# Sequence changes in an antibody Fv modelled against a Vibrio HTH protein

The target is a DNA binding HTH domain-containing protein from Vibrio.

Target sequence: MCCCTGRSRHLIDQPKIRELIQAQLVEVGSTKATHDLSYVMKVVEDLLIDETVIHTRGNITKAARFLGMNRGTLRAKYERLLQSRRDLHLNSSRKAM

Starting Fv, with the heavy chain (HC) and light chain (LC) each numbered sequentially: VH: QVQLVQSGAEVKKPGSSVKVSCKASGGSLSDLAVSWVRQAPGQGLEWMGWIIVSFDIANYAQKFQGRVIITADESSNTAYMELNSLKSEDTAVYYCAKWEVVDTLSGGYTKETLKAIWGQGTMVTVSS VL: DIVLTQTPLSLPVSLGDQASISCRSSQSLDAGNGETELHWYLQKPGQSPKLLIYKVSNRESGVPDRFSGSGSGTDFTLKISRVEAEDLGVYFCSQIGISLRETFGAGTKLELK

Folding the sequences together gives this model.
């Protein structure tokens, strides 16, 4: 069923996203390792939140409105995102050793 | 119009700490990020970190990680920067600043305008 | 970390001269939506920095049209078509908008010969 907005300025390239998802599914099917694709949704959500907060220069009321999210929910997700980023930094530092 | 008013100049000894305040007047710091930037005499600007006031979530420049604590008190509309283990090279003017994003409608399109508001600065001198 | 390199560090001028200041970024400042996150400040002696131009070429309210900014990607220029005494001071390029972390160029001192 098509998107019925007609006038939407949705810049997301859906065919490209489909292609990337299909490529990821081939990768999963070609390995014996257990894969958990739930990270894809986490990555997308984290990017959406981070880019929106950056766009508003930290104006949380405006960012929450853009995301369709209450401020408390945004706080929790943003805090999780920052903690996740700190953990990745620590792991990268250890690997450099 | 929003103004950021900082606490007065301080003279400190090496090894001590300083806590600079930044109070907003004419507007609220709630829901906004406040940045801290310092400038040693005759030198350039050095970003130290930010805080999102209502969330009490701060992020620091790597150079200052572990020595700087940025906090806020939403009820007093005031942000704070505390710098510990002071050294002579920490002698600088310390500024608070914030960005403001304003949407405008121009030619049938929404355009964002940006404003940057800076406090007057706080001189911190670290000497024996 | 994004590094901004300004040249020159000192720019002696006579009043009425055209002035040109360069800022180069260690990585692209293009945000992908047609916006580029390079900004310019002027700091006059004894004062706080004041935003002059945001997102490459947009003049802040009250900034005279003799100031113009240009560039994209990693290379940016601030021009003053006719320098006036009130324009003297230190000019900084800065970046914010790729993240909430901000960095500054080392500054360019615009001063009389």

All structures and binding outcomes described here are computed predictions, not laboratory measurements.

## 1. CDR-H2 mutant

With HC p.Ser54Pro, predicted affinity falls relative to the starting design. HC Ser54 hydrogen-bonds to target Arg71, whereas proline only grazes target Ile60, Arg71 and Arg75. Proline also constrains the backbone, which may matter more in this loop than the missing hydroxyl. The starting design remains the template, the running best on which each mutant is built.

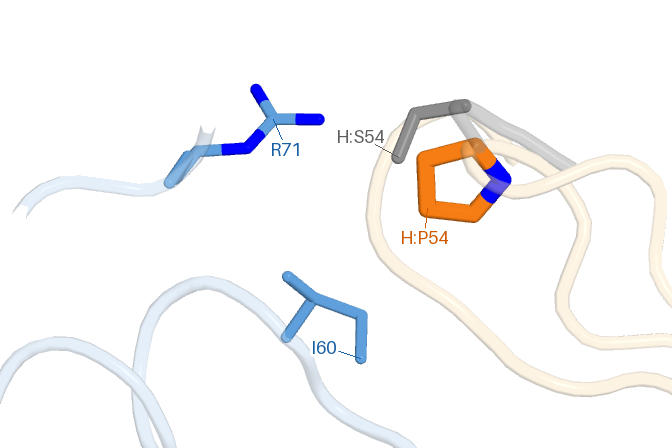
HC p.Ser54Pro beside target Ile60 and Arg71, with the old side chain in gray, the new one in orange and target residues in blue. Throughout, dashed lines are the polar contacts of just the one model drawn; only those that persist from model to model count as bonds in the text.

## 2. CDR-H2 and CDR-L3 mutant

HC p.Phe55Trp + LC p.Ile98Gly gives a predicted gain. Tryptophan keeps the phenylalanine's packing against target Ile60, Leu74 and Arg75 and its backbone hydrogen bond to Arg75, and the larger ring also reaches Tyr78. LC position 98 makes only marginal contact before and after, but neighboring LC Ser99 gains a backbone hydrogen bond to target Asp50. Packing shifts elsewhere, with HC Ile52 losing target Tyr78 and LC Glu37 gaining target Ile54.

Fuller coverage of a hydrophobic patch and a more flexible CDR-L3 are both plausible causes, and neither is tested alone. Both changes enter the template.

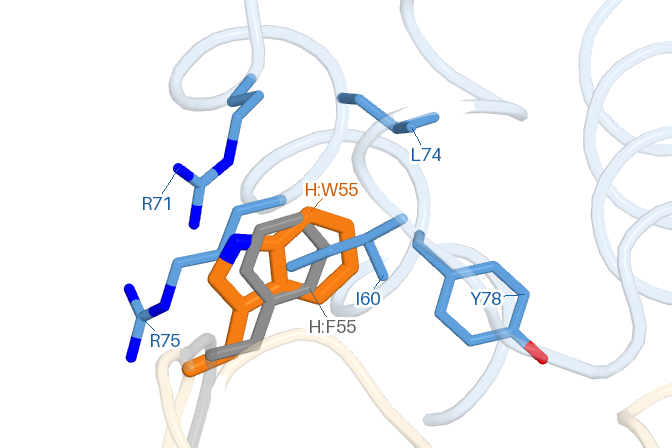
HC p.Phe55Trp with target Ile60, Arg71, Leu74, Arg75 and Tyr78.

## 3. CDR-H1 mutant

The change HC p.Asp31Glu ranks worse than the template. HC Asp31 forms a backbone-to-backbone hydrogen bond with target Ile60, a hydrogen bond to Thr61 and a salt bridge with Arg71. Glutamate keeps none of these and merely brushes target Gly58, Asn59 and Ile60, while HC Trp55 loses its contact with target Tyr78. The charge is the same, so the site appears to require the shorter reach of aspartate, which is retained.

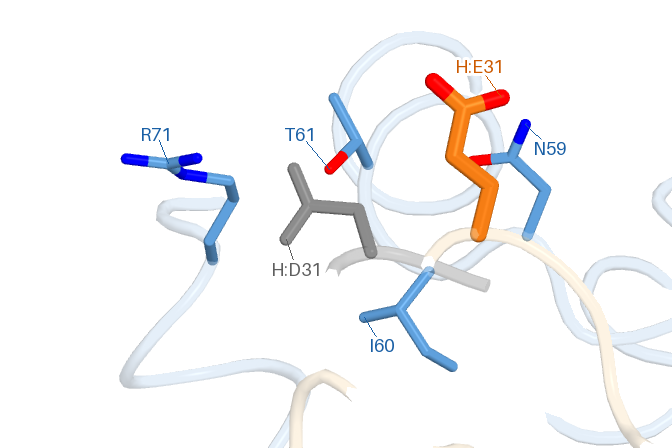
HC p.Asp31Glu with target Asn59, Ile60, Thr61 and Arg71.

## 4. CDR-L3 mutant

LC p.Leu100Tyr leaves predicted affinity essentially unchanged. Leucine lies against target Val53, Ile54 and Arg57, and tyrosine keeps Ile54 and Arg57 but gives up Val53. Elsewhere, HC Ile52 regains target Tyr78 and HC Val101 packs against target Arg57. These shifts may offset each other, and the template stays as it is.

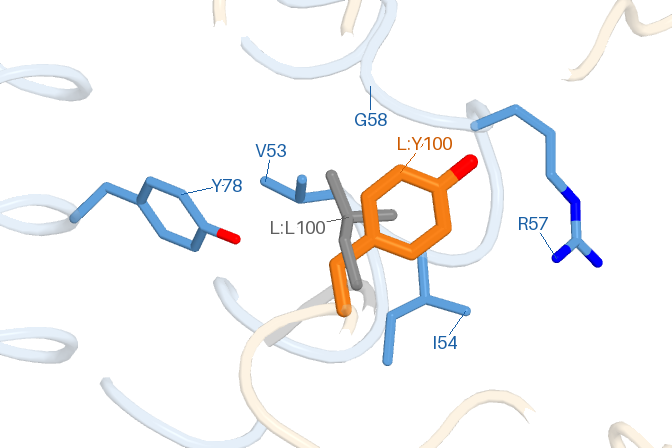
LC p.Leu100Tyr with target Val53, Ile54, Arg57, Gly58 and Tyr78.

## 5. CDR-L3 mutant

Predicted affinity rises with LC p.Leu100Met. Methionine preserves the leucine's contacts with target Val53, Ile54 and Arg57 and extends to Gly58, in the loop that follows the helix. HC Ile52 and HC Val101 make the same new contacts as in the tyrosine mutant, so these are unlikely to explain the gain by themselves. A flexible, unbranched side chain probably follows this surface better than leucine or a rigid ring. LC Met100 joins the template.

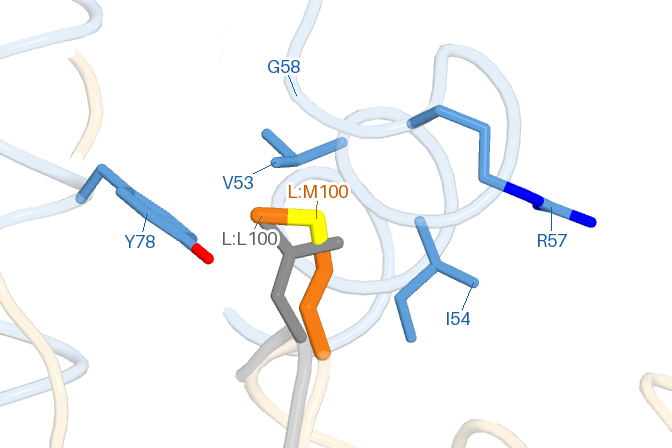
LC p.Leu100Met with target Val53, Ile54, Arg57, Gly58 and Tyr78.

## 6. CDR-H3 mutant

HC p.Leu114Asp causes a large predicted loss. HC Leu114 packs against target Arg57, and although aspartate could in principle pair with that arginine, the mutant yields no reliable binding pose. Its contacts therefore cannot be read. The position may need a nonpolar side chain, either to flank the arginine or to support CDR-H3, and leucine is kept.

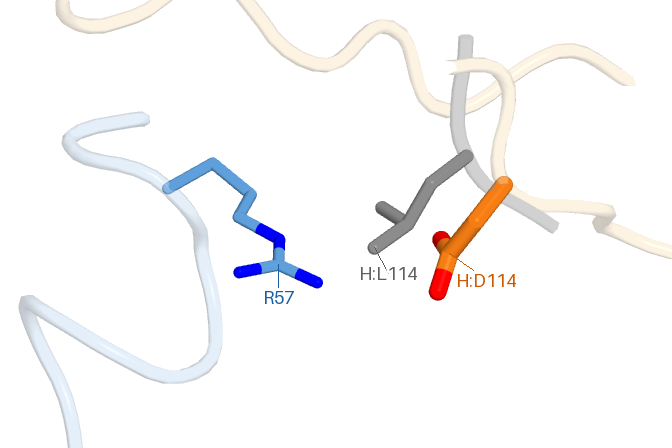
HC p.Leu114Asp beside target Arg57.

## 7. Mutant in the HC loops and CDR-L1

The combination HC p.Leu32Asn + HC p.Ser54Ala + HC p.Glu112Leu + LC p.Glu37Asn is computed to be favorable. HC Leu112 trades the glutamate's hydrogen bond to target His55 for packing against His55, Thr56 and Phe66, a surface suited to a nonpolar side chain. LC Asn37 hydrogen-bonds to target Arg57, replacing the glutamate's salt bridge there and its packing on Ile54. LC His39 also gains a hydrogen bond to that arginine, and the like-charged LC Lys55 is no longer close to it.

The other changes reduce contact. HC Asn32 only skims target Asn59, where leucine packs, and HC Ala54 lacks the serine's hydrogen bond to target Arg71, which is evidently dispensable in this setting. No single change can be credited, and all four are carried forward.

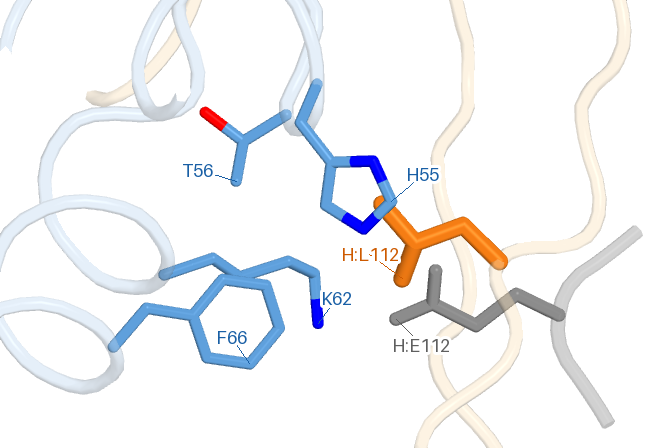
HC p.Glu112Leu with target His55, Thr56, Lys62 and Phe66.

## 8. Mutant in the HC loops and CDR-L3

HC p.Ala33His + HC p.Asn59Trp + HC p.Asp103Trp + LC p.Met100Phe ranks far worse, and no dependable pose emerges. In the template, HC Ala33 sits at the edge of target Arg57 and Gly58, and HC Asn59 lightly touches target Leu82 and Arg86. HC Asp103 forms salt bridges with target Lys62 and Arg65, and LC Met100 covers the patch around target Ile54.

Each replacement brings a bulky ring, and one removes a complementary charge. Crowding and lost charge pairing could both contribute, but their effects cannot be separated. None of the changes is kept.

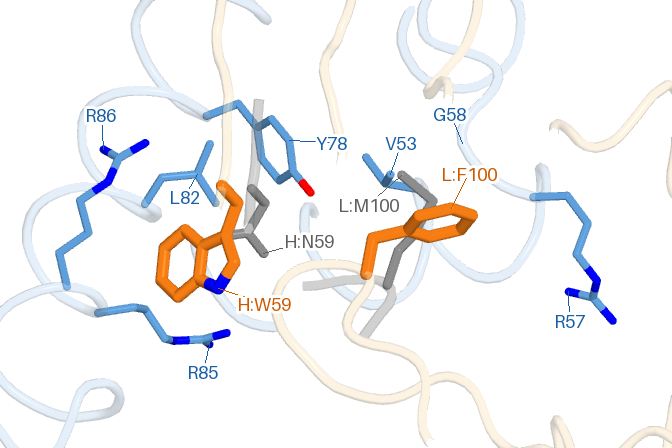
LC p.Met100Phe and HC p.Asn59Trp with target Val53, Arg57, Gly58, Tyr78, Leu82, Arg85 and Arg86.

## 9. CDR-H3 mutant

For HC p.Tyr109Gln, the prediction is neutral. Neither tyrosine nor glutamine makes a persistent contact with the target, which suggests that this part of CDR-H3 lies outside the interface. The template keeps tyrosine.

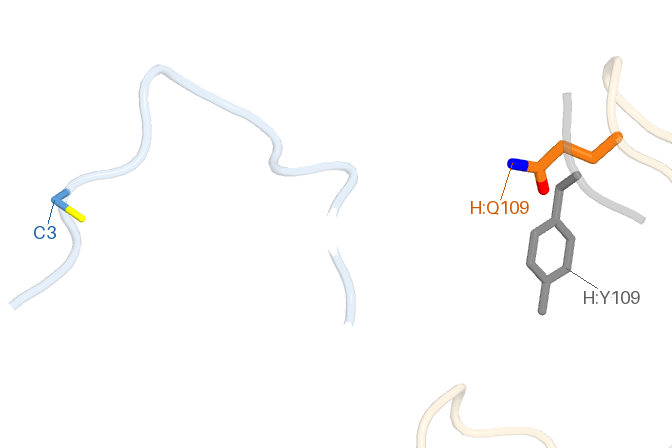
HC p.Tyr109Gln with target Cys3.

## 10. CDR-H3 and CDR-L3 mutant

A predicted loss follows HC p.Val101Ile + LC p.Gly97Phe. Isoleucine retains the valine's packing against target Arg57 and Lys62 and adds Thr56, while LC Phe97, like the glycine, is only just in touch with target Ile54. The contacts do not explain the loss. Extra bulk at either site may strain a loop, and both changes are discarded.

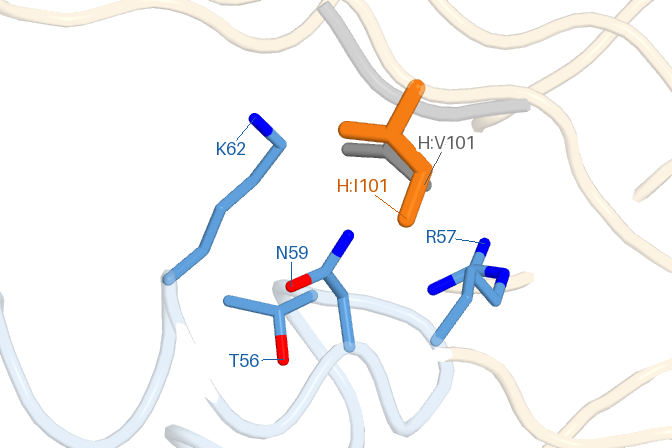
HC p.Val101Ile with target Thr56, Arg57, Asn59 and Lys62.

## 11. CDR-H2 and CDR-H3 mutant

HC p.Trp55Tyr + HC p.Leu112Gly is computed to be unfavorable. Tyrosine keeps the tryptophan's contacts with target Ile60 and Arg75 and adds a hydrogen bond to Thr61, but no longer covers Leu74 or Tyr78. Glycine gives up the leucine's packing against target His55, Thr56 and Phe66.

CDR-H1 also rearranges: HC Asp31 loses its bonds to target Ile60 and Thr61, while HC Asn32 and HC Ala33 bond to the backbone of target Thr56 and Arg57, respectively. The new hydrogen bonds apparently fail to make up for the combined losses, and the template is unchanged.

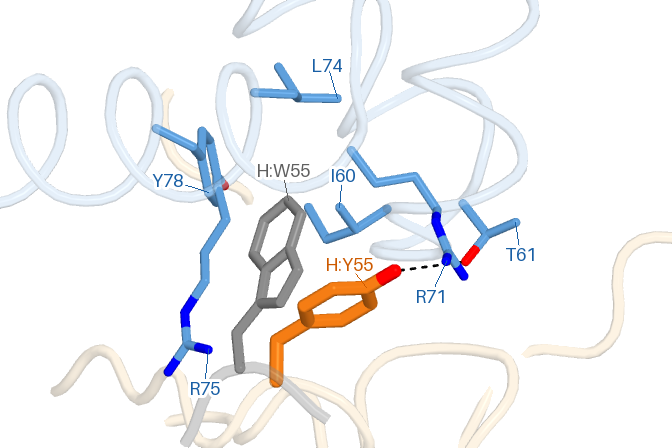
HC p.Trp55Tyr with target Ile60, Thr61, Arg71, Leu74, Arg75 and Tyr78.

## 12. CDR-H3 and CDR-L1 mutant

HC p.Tyr109Leu + LC p.Asn33Gln ranks about level with the template. Neither position engages the target consistently, before or after. As with glutamine at HC position 109, the new side chains seem to have nothing to bind, and they are not adopted.

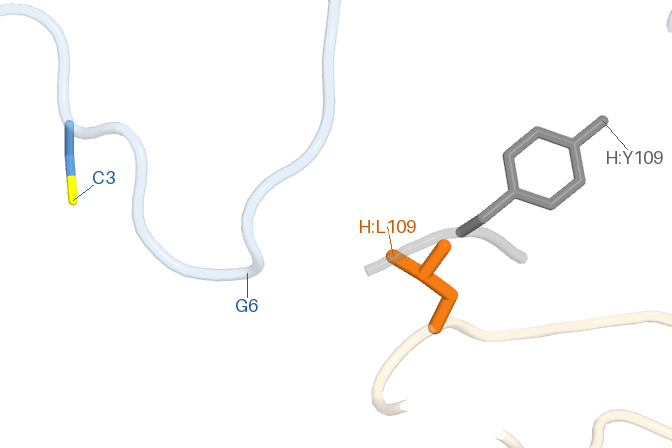
HC p.Tyr109Leu with target Cys3 and Gly6.

## 13. Mutant in the HC loops and CDR-L3

With HC p.Ala33Arg + HC p.Ile57Leu + HC p.Leu112Gly + LC p.Gly97Pro, predicted affinity falls sharply and no credible pose is found. Arginine puts a long, positive side chain where HC Ala33 borders target Arg57. The mutant also alters HC Ile57, which packs against target Glu79, removes the nonpolar contact of HC Leu112 and stiffens CDR-L3 near target Ile54.

Both mutants that enlarge HC Ala33 lack a reliable pose. This hints at limited room, although other changes accompany it each time. The template is retained.

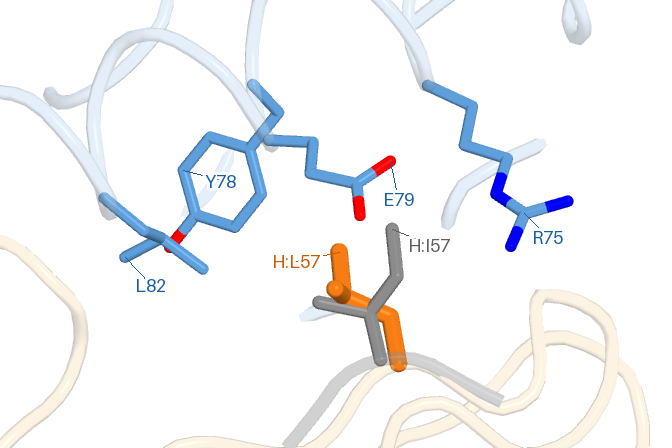
HC p.Ile57Leu with target Arg75, Tyr78, Glu79 and Leu82.

## 14. Mutant in CDR-H3 and the LC loops

HC p.Thr110Ile + HC p.Leu112Glu + LC p.Asn37Glu + LC p.Ser99Gly lowers predicted affinity. The restored glutamates form salt bridges, HC Glu112 with target Lys62 and LC Glu37 with target Arg57. However, target Phe66 loses the packing of both HC Thr110 and HC Leu112. LC Gly99 keeps the backbone bond to target Asp50 but lacks the serine's hydrogen bond to Arg85, and HC Asp31 again lets go of target Ile60 and Thr61.

The added charge pairs seem insufficient to offset these losses, though no single change can be blamed. None is carried forward.

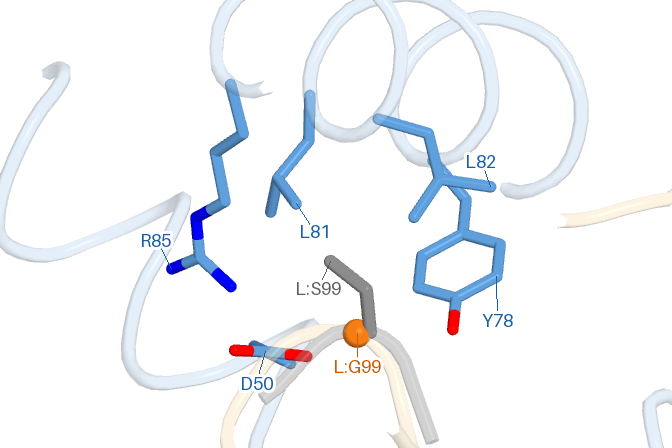
LC p.Ser99Gly with target Asp50, Tyr78, Leu81, Leu82 and Arg85.

## 15. CDR-H3 mutant

HC p.Gly107Tyr produces no appreciable predicted gain or loss. Neither glycine nor tyrosine holds a contact with the target, so the added ring probably faces solvent. The template keeps glycine.

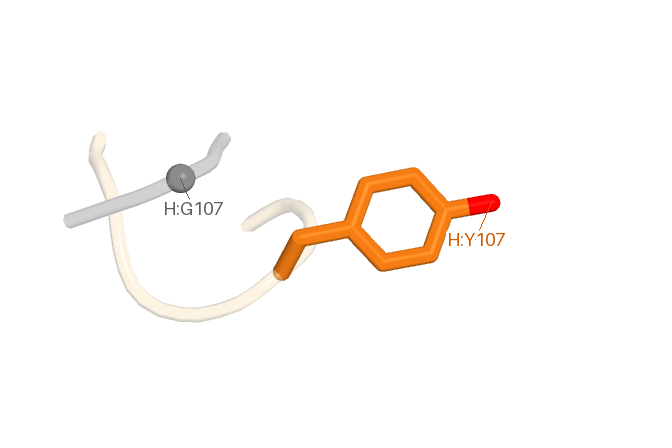
HC p.Gly107Tyr, with the old binder laid onto the new pose and no target residue close enough to be drawn.

## Final design

Mutant 7 is the best design overall. It ranks far better than the start, and its predicted interface is of moderate confidence. It carries HC p.Leu32Asn + HC p.Ser54Ala + HC p.Phe55Trp + HC p.Glu112Leu + LC p.Glu37Asn + LC p.Ile98Gly + LC p.Leu100Met.

Final sequence: VH: QVQLVQSGAEVKKPGSSVKVSCKASGGSLSDNAVSWVRQAPGQGLEWMGWIIVAWDIANYAQKFQGRVIITADESSNTAYMELNSLKSEDTAVYYCAKWEVVDTLSGGYTKLTLKAIWGQGTMVTVSS VL: DIVLTQTPLSLPVSLGDQASISCRSSQSLDAGNGETNLHWYLQKPGQSPKLLIYKVSNRESGVPDRFSGSGSGTDFTLKISRVEAEDLGVYFCSQIGGSMRETFGAGTKLELK

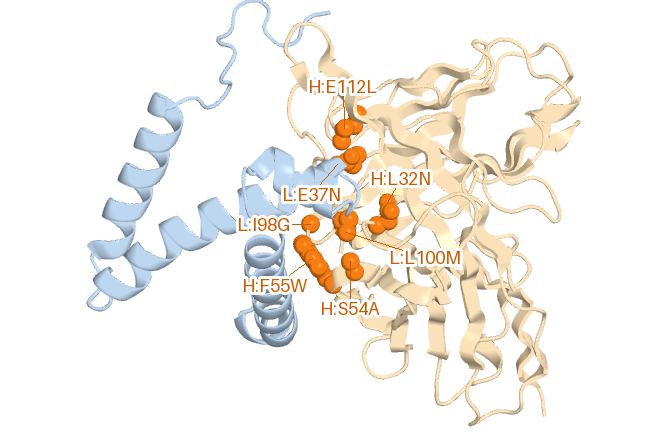
The whole final complex, with the target in pale blue, the binder in pale orange and side chains that differ from the start as orange spheres.

## What the predictions favor

The predictions favor nonpolar coverage of the target's helical surfaces. A flexible methionine suits LC position 100, against target Val53 and Ile54 and the adjoining loop. The best design also has a large aromatic at HC position 55, over target Ile60, Leu74, Arg75 and Tyr78, and leucine at HC position 112, against target His55, Thr56 and Phe66. Those two assignments are less certain because they come from combined changes.

Target Arg57 is the hub of the modelled interface. HC Trp99, HC Val101, HC Leu114, LC Ile96 and LC Met100 pack around it, while LC Asn37 and LC His39 supply hydrogen bonds. Short polar side chains serve other sites: HC Asp31 at target Thr61 and Arg71, HC Asp103 at target Lys62 and Arg65, and LC Ser99 at target Arg85.

The predictions argue against lengthening HC Asp31, placing proline at HC position 54 or putting aspartate in place of HC Leu114. More tentatively, they disfavor bulk at HC position 33 and trading nonpolar packing for salt bridges. The changes tried at HC positions 107 and 109 and LC position 33, which make no lasting target contact, offer no predicted benefit.